# Side-chain changes in a minibinder against an MmpS family protein

The starting design is a 63-residue minibinder whose two helices lie across the β-strands of its target, an MmpS family membrane protein from Chitinophaga. All structures and outcomes described here are computed, and none comes from a laboratory measurement.

Target sequence: MKLSQKLLLLSTLLLALFFTACKGKKDDPAPSGHKVKFKAIATAGSKITNTQFGASGGEVTSASNLNVTTWESPEVTYPGNVVSVYLGVGGDGKDANAVLKAQIYVDGVLKKESVTTGTVFIANVIYTF

Starting design: NEKLQKYLDEFQKKFQKQFKKYIKRFSKKGEKEKSRELYKEFNETFSKSFKEAEKIALELLSQ

Co-folded model of the target and the binder:
Amino acid sequence: MKLSQKLLLLSTLLLALFFTACKGKKDDPAPSGHKVKFKAIATAGSKITNTQFGASGGEVTSASNLNVTTWESPEVTYPGNVVSVYLGVGGDGKDANAVLKAQIYVDGVLKKESVTTGTVFIANVIYTF
Amino acid sequence: NEKLQKYLDEFQKKFQKQFKKYIKRFSKKGEKEKSRELYKEFNETFSKSFKEAEKIALELLSQ
């Protein structure tokens, strides 16, 4: 057996052990990926005007000309091979103390949040699976 | 992927800070209607820059 073939067999064996360890969790529908929802929440009187979200290597969904104080995406299921997701939010705070929160929820759980303050709302948030 | 998340957090914070400073200059000049175009440009620029930052981070972590 050549050296390269031994390395390939060892690599395959290690991957098999890794997969066995990963299947110790209950109800893990790995093929379906992750259910993600994006949210933006602003101080009352403020305005969210633009959102954009997607995966690092995937399609991008954008909304513009919004006039809301809270916004959320539809729930999106990303394949299990997606490395990360992101949200970008723009808008106008009502005053210097206004707050914008940009949030990523995965499977109903808040995983990442970015916060900005003031009259210029620029917030982006990235979550890696 | 904790190391990847930390790298991308630093990128996100720097990107957000730099763009916010840029947009504030226009707000002080009283050009608020142009800010909606700048918010769209921010989101598009972030999307492209994030893809490149992720690529670089993954290459560095594979060393």
């Amino acid at each position: 057996m050549k050296l390269s073939q031994k390395l390939l067999l060892l690599s395959t064996l290690l991957l098999a052990l890794f997969f066995t360890a990963c299947k110790g969790k209950k109800d893990d529908p790995a093929p379906s990926g992750h259910k993600v929802k994006f949210k933006a929440i602003a101080t009352a009187g403020s305005k969210i005007t633009n959102t954009q979200f997607g995966a690092s290597g995937g399609e991008v969904t954008s909304a513009s000309n919004l006039n809301v104080t809270t916004w959320e995406s539809p729930e999106v299921t990303y394949p299990g091979n997606v490395v990360s997701v992101y949200l970008g939010v723009g808008g106008d705070g009502k005053d210097a103390n206004a707050v914008l929160k940009a949030q990523i929820y995965v499977d109903g759980v808040l995983k990442k949040e970015s916060v900005t303050t003031g009259t210029v709302f620029i917030a982006n948030v990235i979550y890696t699976f | 992927n904790e190391k990847l998340q930390k790298y991308l957090d630093e990128f996100q914070k720097k990107f957000q800070k730099q763009f916010k400073k840029y947009i504030k200059r226009f707000s002080k000049k009283g050009e608020k209607e142009k800010s909606r175009e700048l918010y769209k440009e921010f989101n598009e620029t972030f999307s492209k820059s994030f893809k490149e930052a992720e690529k670089i981070a993954l290459e560095l972590l594979s060393q």

The binder's first helix follows the target strand running from Val120 to Thr128, while its second crosses target Asn50, Gln52 and Tyr86 and reaches Ser56 and Ser84. Every change is made in the binder, and each variant is built on and compared with the best design so far.

## 1. Lys51→Ala

Looking at Lys51→Ala, the predicted binding verdict is strongly unfavorable. Binder Lys51, in the second helix, has no stable contact with the target, yet the variant cannot be placed with confidence. The contacts do not explain this, and the starting design stays.

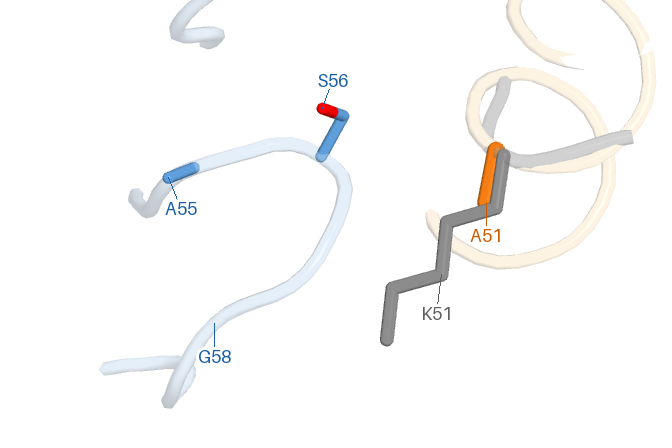
Lys51→Ala overlaid on the earlier pose near target Ala55, Ser56 and Gly58, with the old side chain gray, the new one orange and target residues blue. These views use one predicted model apiece and draw its polar contacts as dashes; the text counts only contacts that most of the models share.

## 2. Phe50→Tyr

With Phe50→Tyr built into the binder, the target is predicted to find it a tighter partner. The second-helix ring still rests against target Ser56, Tyr86 and Ile126, and now also meets Ser84, hydrogen bonding to its side chain and backbone. Binder Ser47 switches its hydrogen bond from target Tyr86 to Gln52. A hydroxyl plausibly suits this partly polar patch, though the new bonds need not be the cause of the gain. Tyr50 is carried forward.

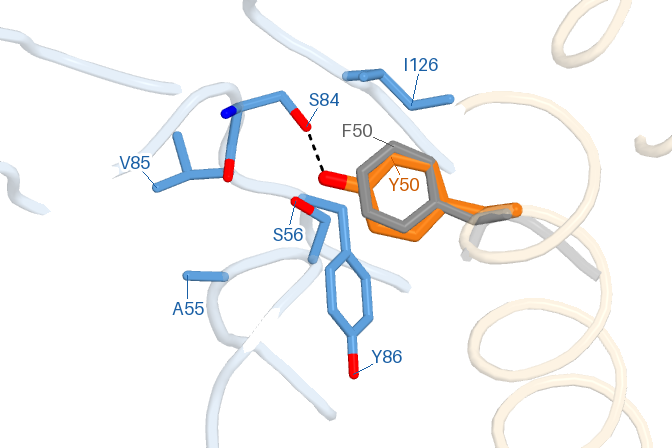
Phe50→Tyr in the new pose, among target Ser56, Ser84, Tyr86 and Ile126.

## 3. Asn1→Ser + Glu54→Gln

Predicted affinity after Asn1→Ser + Glu54→Gln is greatly reduced, and no reliable pose emerges. Beforehand, the backbone of binder Asn1 bonds to target Thr128, while Glu54, in the second helix, hydrogen bonds to target Ser56 and Ser84 and leans on Val83. An amide may accept those bonds less well than a carboxylate, but this variant alone cannot separate the two changes.

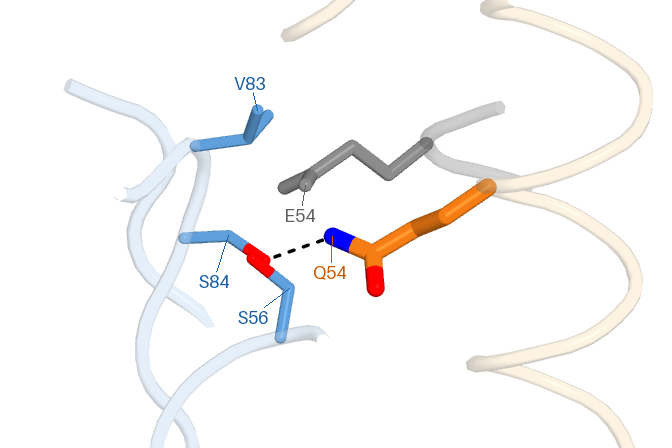
Glu54→Gln beside target Ser56, Val83 and Ser84.

## 4. Gln18→Asp + Asn43→Leu

With Gln18→Asp + Asn43→Leu, the binder is predicted to grip the target better. In the first helix, Gln18 only grazes target Leu10 and Leu14, and Asp18 has no lasting contact. In the second, Asn43 lies against target Gln52 and Gly88, and Leu43 extends that footprint to Asn50, Thr51 and Val89. Binder Ser47 returns to bonding with target Tyr86.

Glycine leaves room on a sheet that a nonpolar side chain can fill, so leucine is a plausible contributor, though its effect is not isolated. Both changes are kept.

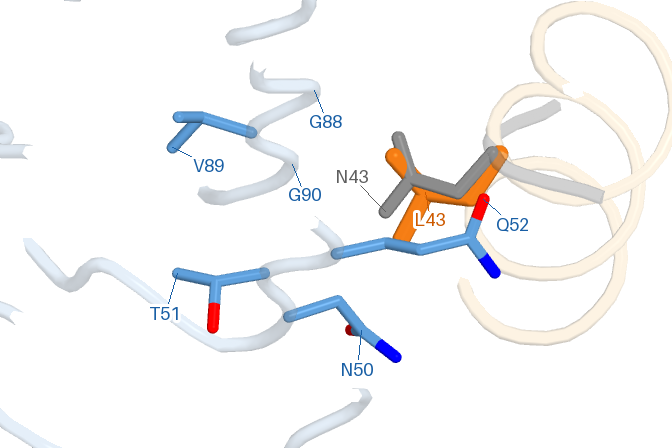
Asn43→Leu over target Asn50, Thr51, Gln52, Gly88 and Val89.

## 5. Phe46→Ser

In a word, the prediction for Phe46→Ser is worse, and by a wide margin. Binder Phe46, midway along the second helix, covers target Tyr86, Asn124 and Ile126, whereas serine holds on to none of them. The pose shifts, and binder Gln12 and Gln16 lose their hydrogen bonds to target Ser114. The ring appears to be an anchor that positions both helices.

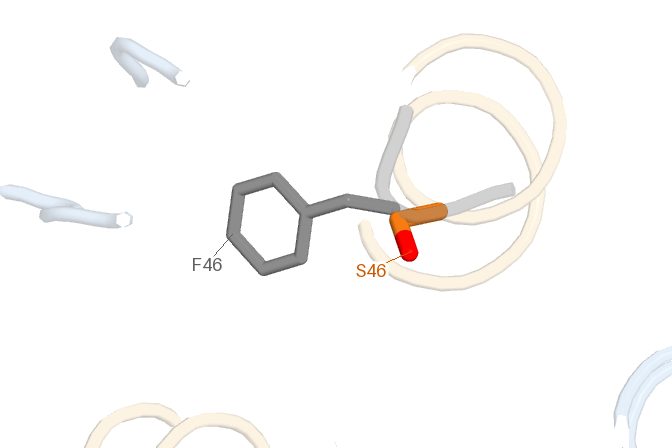
Phe46→Ser in the new pose, with no target residue near enough to be drawn.

## 6. Asn1→Ser

For Asn1→Ser alone, the predicted verdict is neutral. The binder's first residue keeps its backbone bond to target Thr128 and adds a bond to the backbone of Phe129. A mobile chain end probably gains little from such a contact, and Asn1 stays. The result points to Glu54→Gln as the likelier cause of the loss in variant 3.

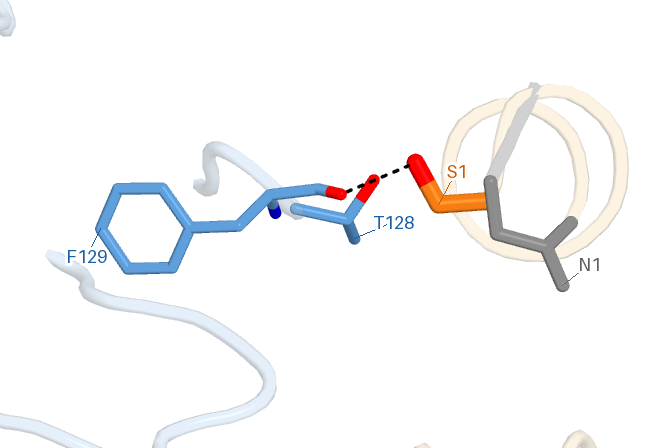
Asn1→Ser next to target Thr128 and Phe129.

## 7. Ser27→Trp + Arg36→Gln + Lys51→Ala

If Ser27→Trp + Arg36→Gln + Lys51→Ala is introduced, the target is expected to find a tighter partner. In the first helix, Trp27 settles against target Val120, which serine only brushes. In the second, Gln36 hydrogen bonds to target Thr49 and Asn50, where arginine has no consistent contact. Ala51 largely gives up the contact that lysine by now makes with target Ser56.

Added nonpolar cover and a neutral hydrogen-bonding group may both help, but the credit cannot be divided. All three changes are carried forward, including the alanine that fared so poorly in variant 1, which suggests that its effect depends on context.

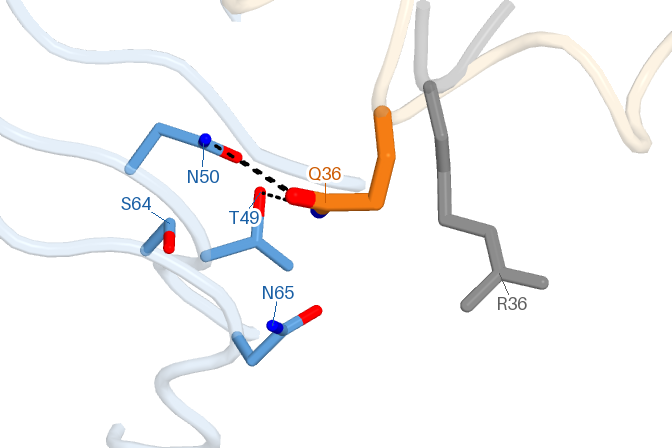
Arg36→Gln in the new pose, near target Thr49, Asn50, Ser64 and Asn65.

## 8. Ser35→Lys

Computed affinity after Ser35→Lys is reduced. Binder Ser35, in the second helix, has no regular partner, whereas lysine forms a salt bridge with target Asp92. The new contact does not account for the decline, although exposed ion pairs often repay little of the cost of shedding water and immobilizing a long side chain.

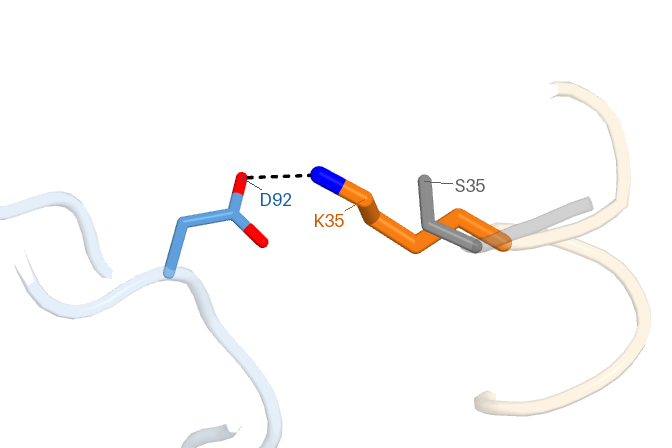
Ser35→Lys beside target Asp92.

## 9. Glu41→Leu + Glu54→Lys + Leu58→Ser

With Glu41→Leu + Glu54→Lys + Leu58→Ser, the modelled grip is far worse. All three lie in the binder's second helix. Leu41 loses glutamate's hydrogen bond to target Ser4, and Ser58 loses leucine's contact with Val83. Lys54 still touches target Ser56 and Val83 but bonds to neither Ser56 nor Ser84, and binder Tyr50 loses some contacts with those serines. Any of these losses could contribute.

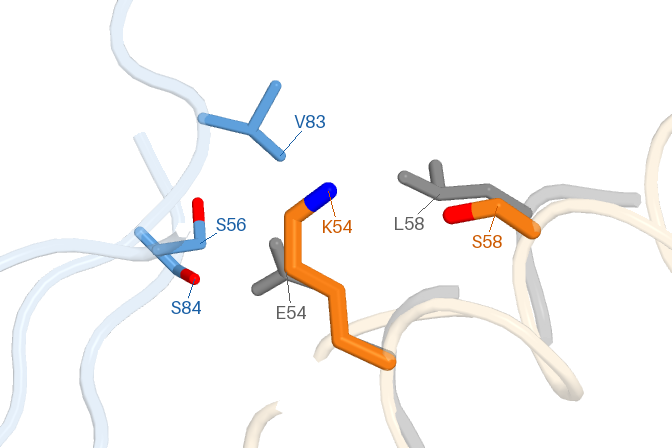
Glu54→Lys + Leu58→Ser near target Ser56, Val83 and Ser84.

## 10. Glu54→His

The predicted outcome of Glu54→His is, in a word, worse. Histidine preserves the hydrogen bond to target Ser84 and the contact with Val83, but not the bond to Ser56, and binder Tyr50 no longer nestles against Ser84. This isolated change suggests that a carboxylate bridges the two target serines better than the alternatives tried.

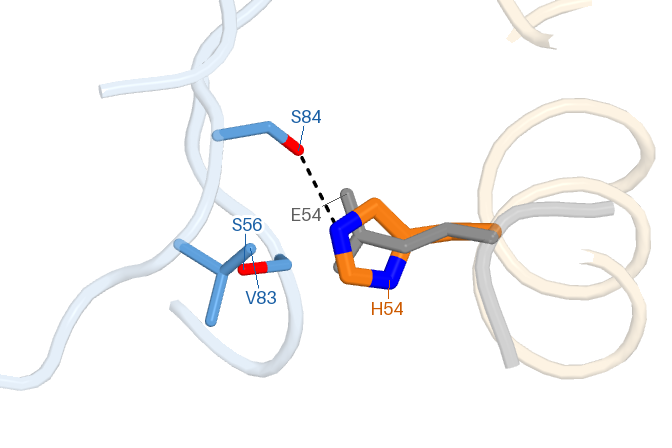
Glu54→His against target Ser56, Val83 and Ser84.

## 11. Lys24→Arg

Looking at Lys24→Arg, the computed verdict is neutral. Either side chain at this first-helix position only skims target Val120. With the charge preserved and little contact at stake, the interface presumably has no preference, and Lys24 remains.

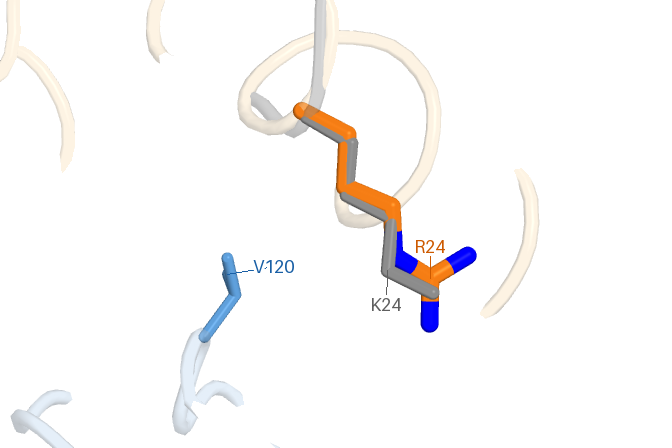
Lys24→Arg near target Val120.

## 12. Asn1→Ser + Tyr50→Leu

Given Asn1→Ser + Tyr50→Leu, the target is predicted to find an essentially unchanged partner. Binder Ser1 keeps the backbone bond to target Thr128. Leu50 gives up tyrosine's hydrogen bonds to target Ser56 and Ser84 but still fits against Ser56, Tyr86 and Ile126. Despite the gain in variant 2, those bonds seem dispensable in this background, and nonpolar bulk may be enough. Neither change is adopted.

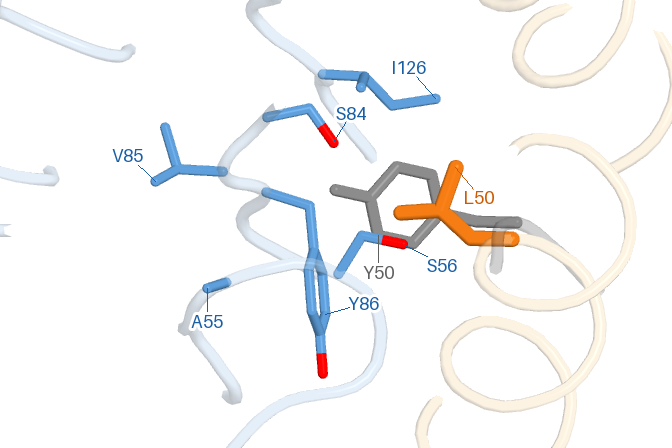
Tyr50→Leu among target Ser56, Ser84, Tyr86 and Ile126.

## 13. Gln63→Asn

Predicted affinity after Gln63→Asn is about the same. The binder's last residue makes only glancing contact with target Cys22 and Lys23, and the shorter amide has no steady partner. This end probably contributes little, and Gln63 stays.

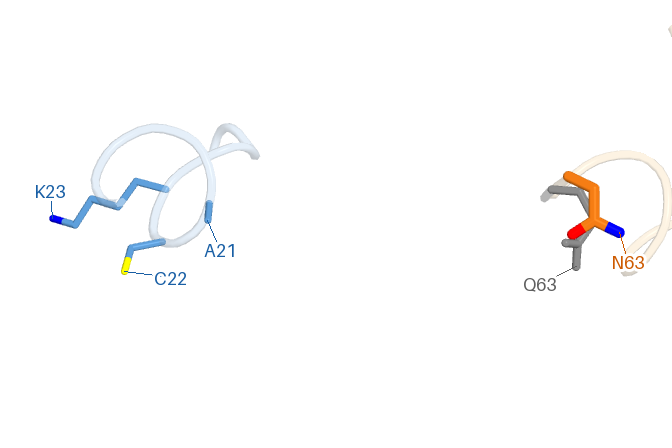
Gln63→Asn near target Ala21, Cys22 and Lys23.

## 14. Leu8→Gln

With Leu8→Gln, the binder is expected to grip far less well. Leu8, in the first helix, rests on target Ile126, and glutamine trades this for a hydrogen bond to Thr128. Binder Asn1 loses its bond to Thr128, while binder Gln5 loses its contact with target Lys112 and its bond to the Ile126 backbone. The hydrophobic contact apparently seats this end of the helix in a way the new bond cannot.

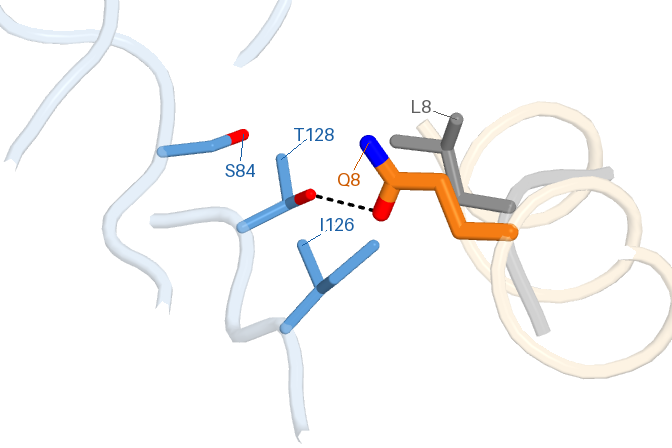
Leu8→Gln in the new pose, by target Ser84, Ile126 and Thr128.

## 15. Asn1→Ser + Tyr22→Ile + Tyr39→Asp

Summed up briefly, the prediction for Asn1→Ser + Tyr22→Ile + Tyr39→Asp is much worse, with no dependable placement on the target. Ser1 is tolerated alone, and first-helix Tyr22 has no persistent target contact. Binder Tyr39, in the second helix, covers target Asn50, Gly90, Gly91 and Ile122 and hydrogen bonds to Gly91 and Asp92. Aspartate would remove that ring and bring negative charge near Asp92, making it the main suspect, although an effect of Ile22 on the fold cannot be excluded.

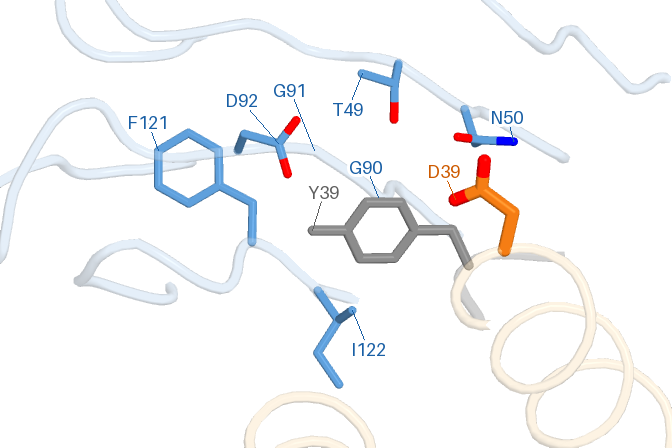
Tyr39→Asp overlaid on the earlier pose, near target Asn50, Gly90, Gly91, Asp92 and Ile122.

## 16. Ile23→Ala + Leu43→Ile + Glu54→Val

For Ile23→Ala + Leu43→Ile + Glu54→Val, the predicted verdict is strongly unfavorable, and the pose is uncertain. Alanine shortens a first-helix side chain that covers target Val120 and Ile122. Isoleucine alters the shape fitted over target Gln52 and Gly88, and valine cannot hydrogen bond to Ser56 or Ser84. Both of these β-branched residues also favor helices less than those they replace. No single change can be blamed.

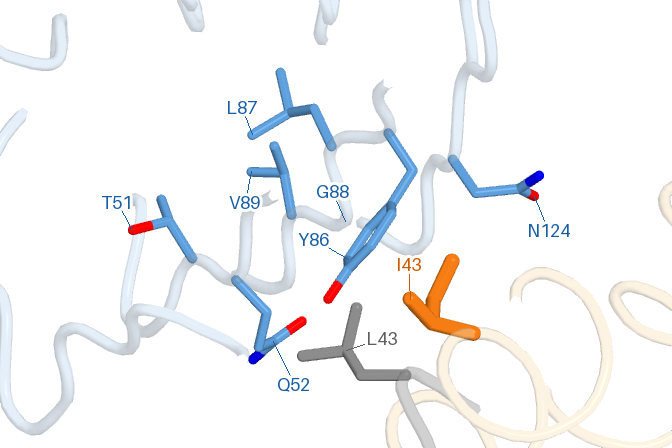
Leu43→Ile near target Thr51, Gln52, Tyr86 and Gly88.

## 17. Glu41→Asn

If Glu41→Asn is introduced, the target is predicted to find a looser partner. Binder Glu41 hydrogen bonds to Ser4, in a helical stretch at the target's N-terminus, and asparagine loses that contact, as leucine does in variant 9. Glutamate's reach and charge may matter, as may its greater helix propensity.

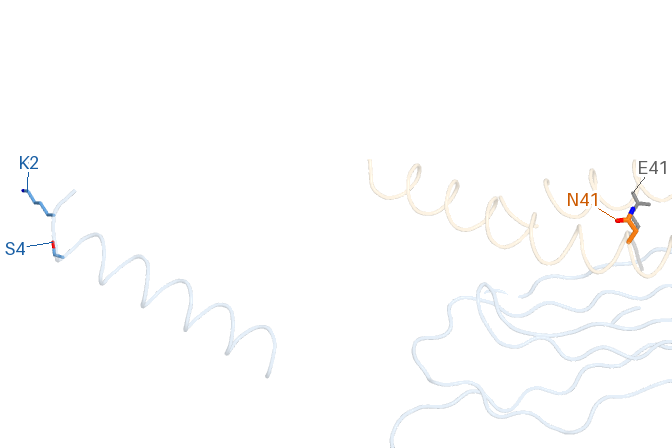
Glu41→Asn near target Lys2 and Ser4.

## 18. Ser47→Ala

Modelled affinity after Ser47→Ala is essentially unchanged. Alanine at this second-helix position loses the hydrogen bond to target Tyr86 but still sits against its ring. A small side chain seems sufficient, with or without a hydroxyl, and Ser47 stays.

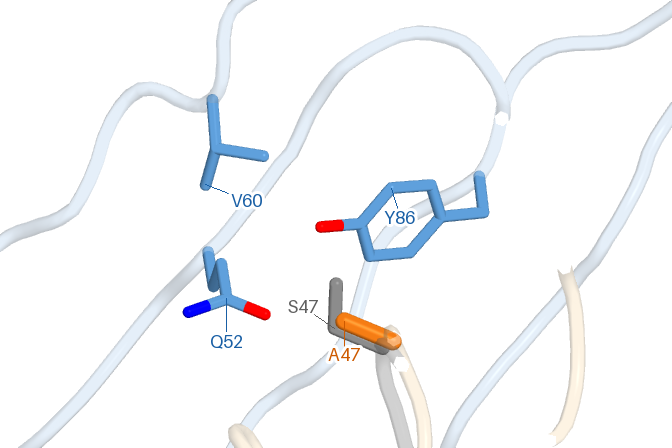
Ser47→Ala beside target Gln52, Val60 and Tyr86.

## 19. Glu52→Pro

With Glu52→Pro, the predicted grip is worse. Neither residue has a sustained target contact, yet binder Gln36, Ser47 and Tyr50 lose hydrogen bonds to target Asn50, Tyr86 and Ser56, respectively. Proline lacks the backbone NH that a helix needs, so it probably distorts the second helix and disturbs the contacts along it.

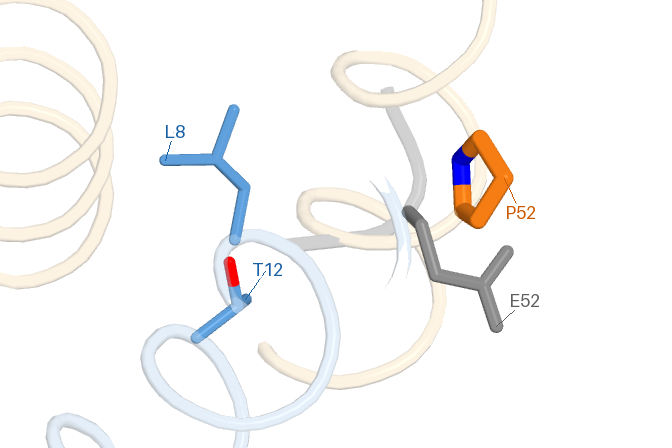
Glu52→Pro near target Leu8 and Thr12.

## What the target asks of a binder

The best design overall is variant 7, which differs from the start by Gln18→Asp + Ser27→Trp + Arg36→Gln + Asn43→Leu + Phe50→Tyr + Lys51→Ala. It is predicted to bind far better than the starting design, and its modelled interface is confident.

Final design: NEKLQKYLDEFQKKFQKDFKKYIKRFWKKGEKEKSQELYKEFLETFSKSYAEAEKIALELLSQ

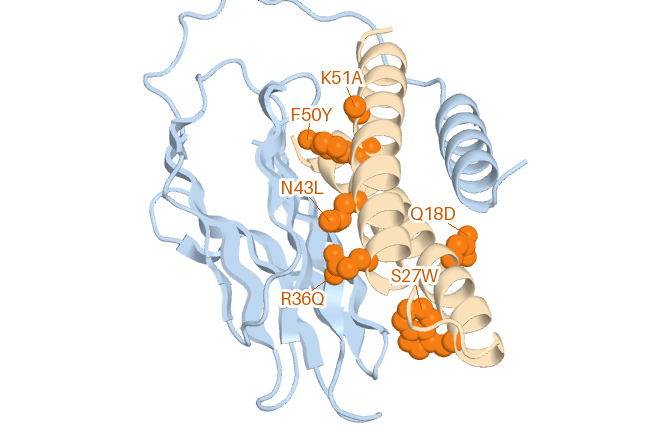
The final complex, with the target pale blue, the binder pale orange and side chains that differ from the start as orange spheres.

The predictions favor nonpolar cover across the target's sheet. The clearest cases are binder Leu8 on target Ile126 and binder Phe46 over target Tyr86, Asn124 and Ile126. Binder position 50 accepts tyrosine or leucine. Support for binder Tyr39 and Leu43 over the target's glycines, and for Ile23 and Trp27 at target Val120, comes from contacts and combined changes, so it is less certain.

Around this core, the predictions favor glutamate at binder position 54, bridging target Ser56 and Ser84, and at position 41, reaching target Ser4. Binder Gln36 bonds to target Thr49 and Asn50, though it is never tested alone. Binder Gln5, Gln12 and Gln16 bond to the target's strand backbone and Asp9 pairs with target Lys112, but none of these is varied. The binder's termini and positions 24 and 47 tolerate the conservative changes tried.

The predictions argue against polar replacements for the hydrophobic anchors, replacing Glu41 or Glu54, lysine at binder position 35, and proline within the second helix. An added hydrogen bond or salt bridge is not in itself a sign of better predicted binding, least of all when it costs nonpolar packing.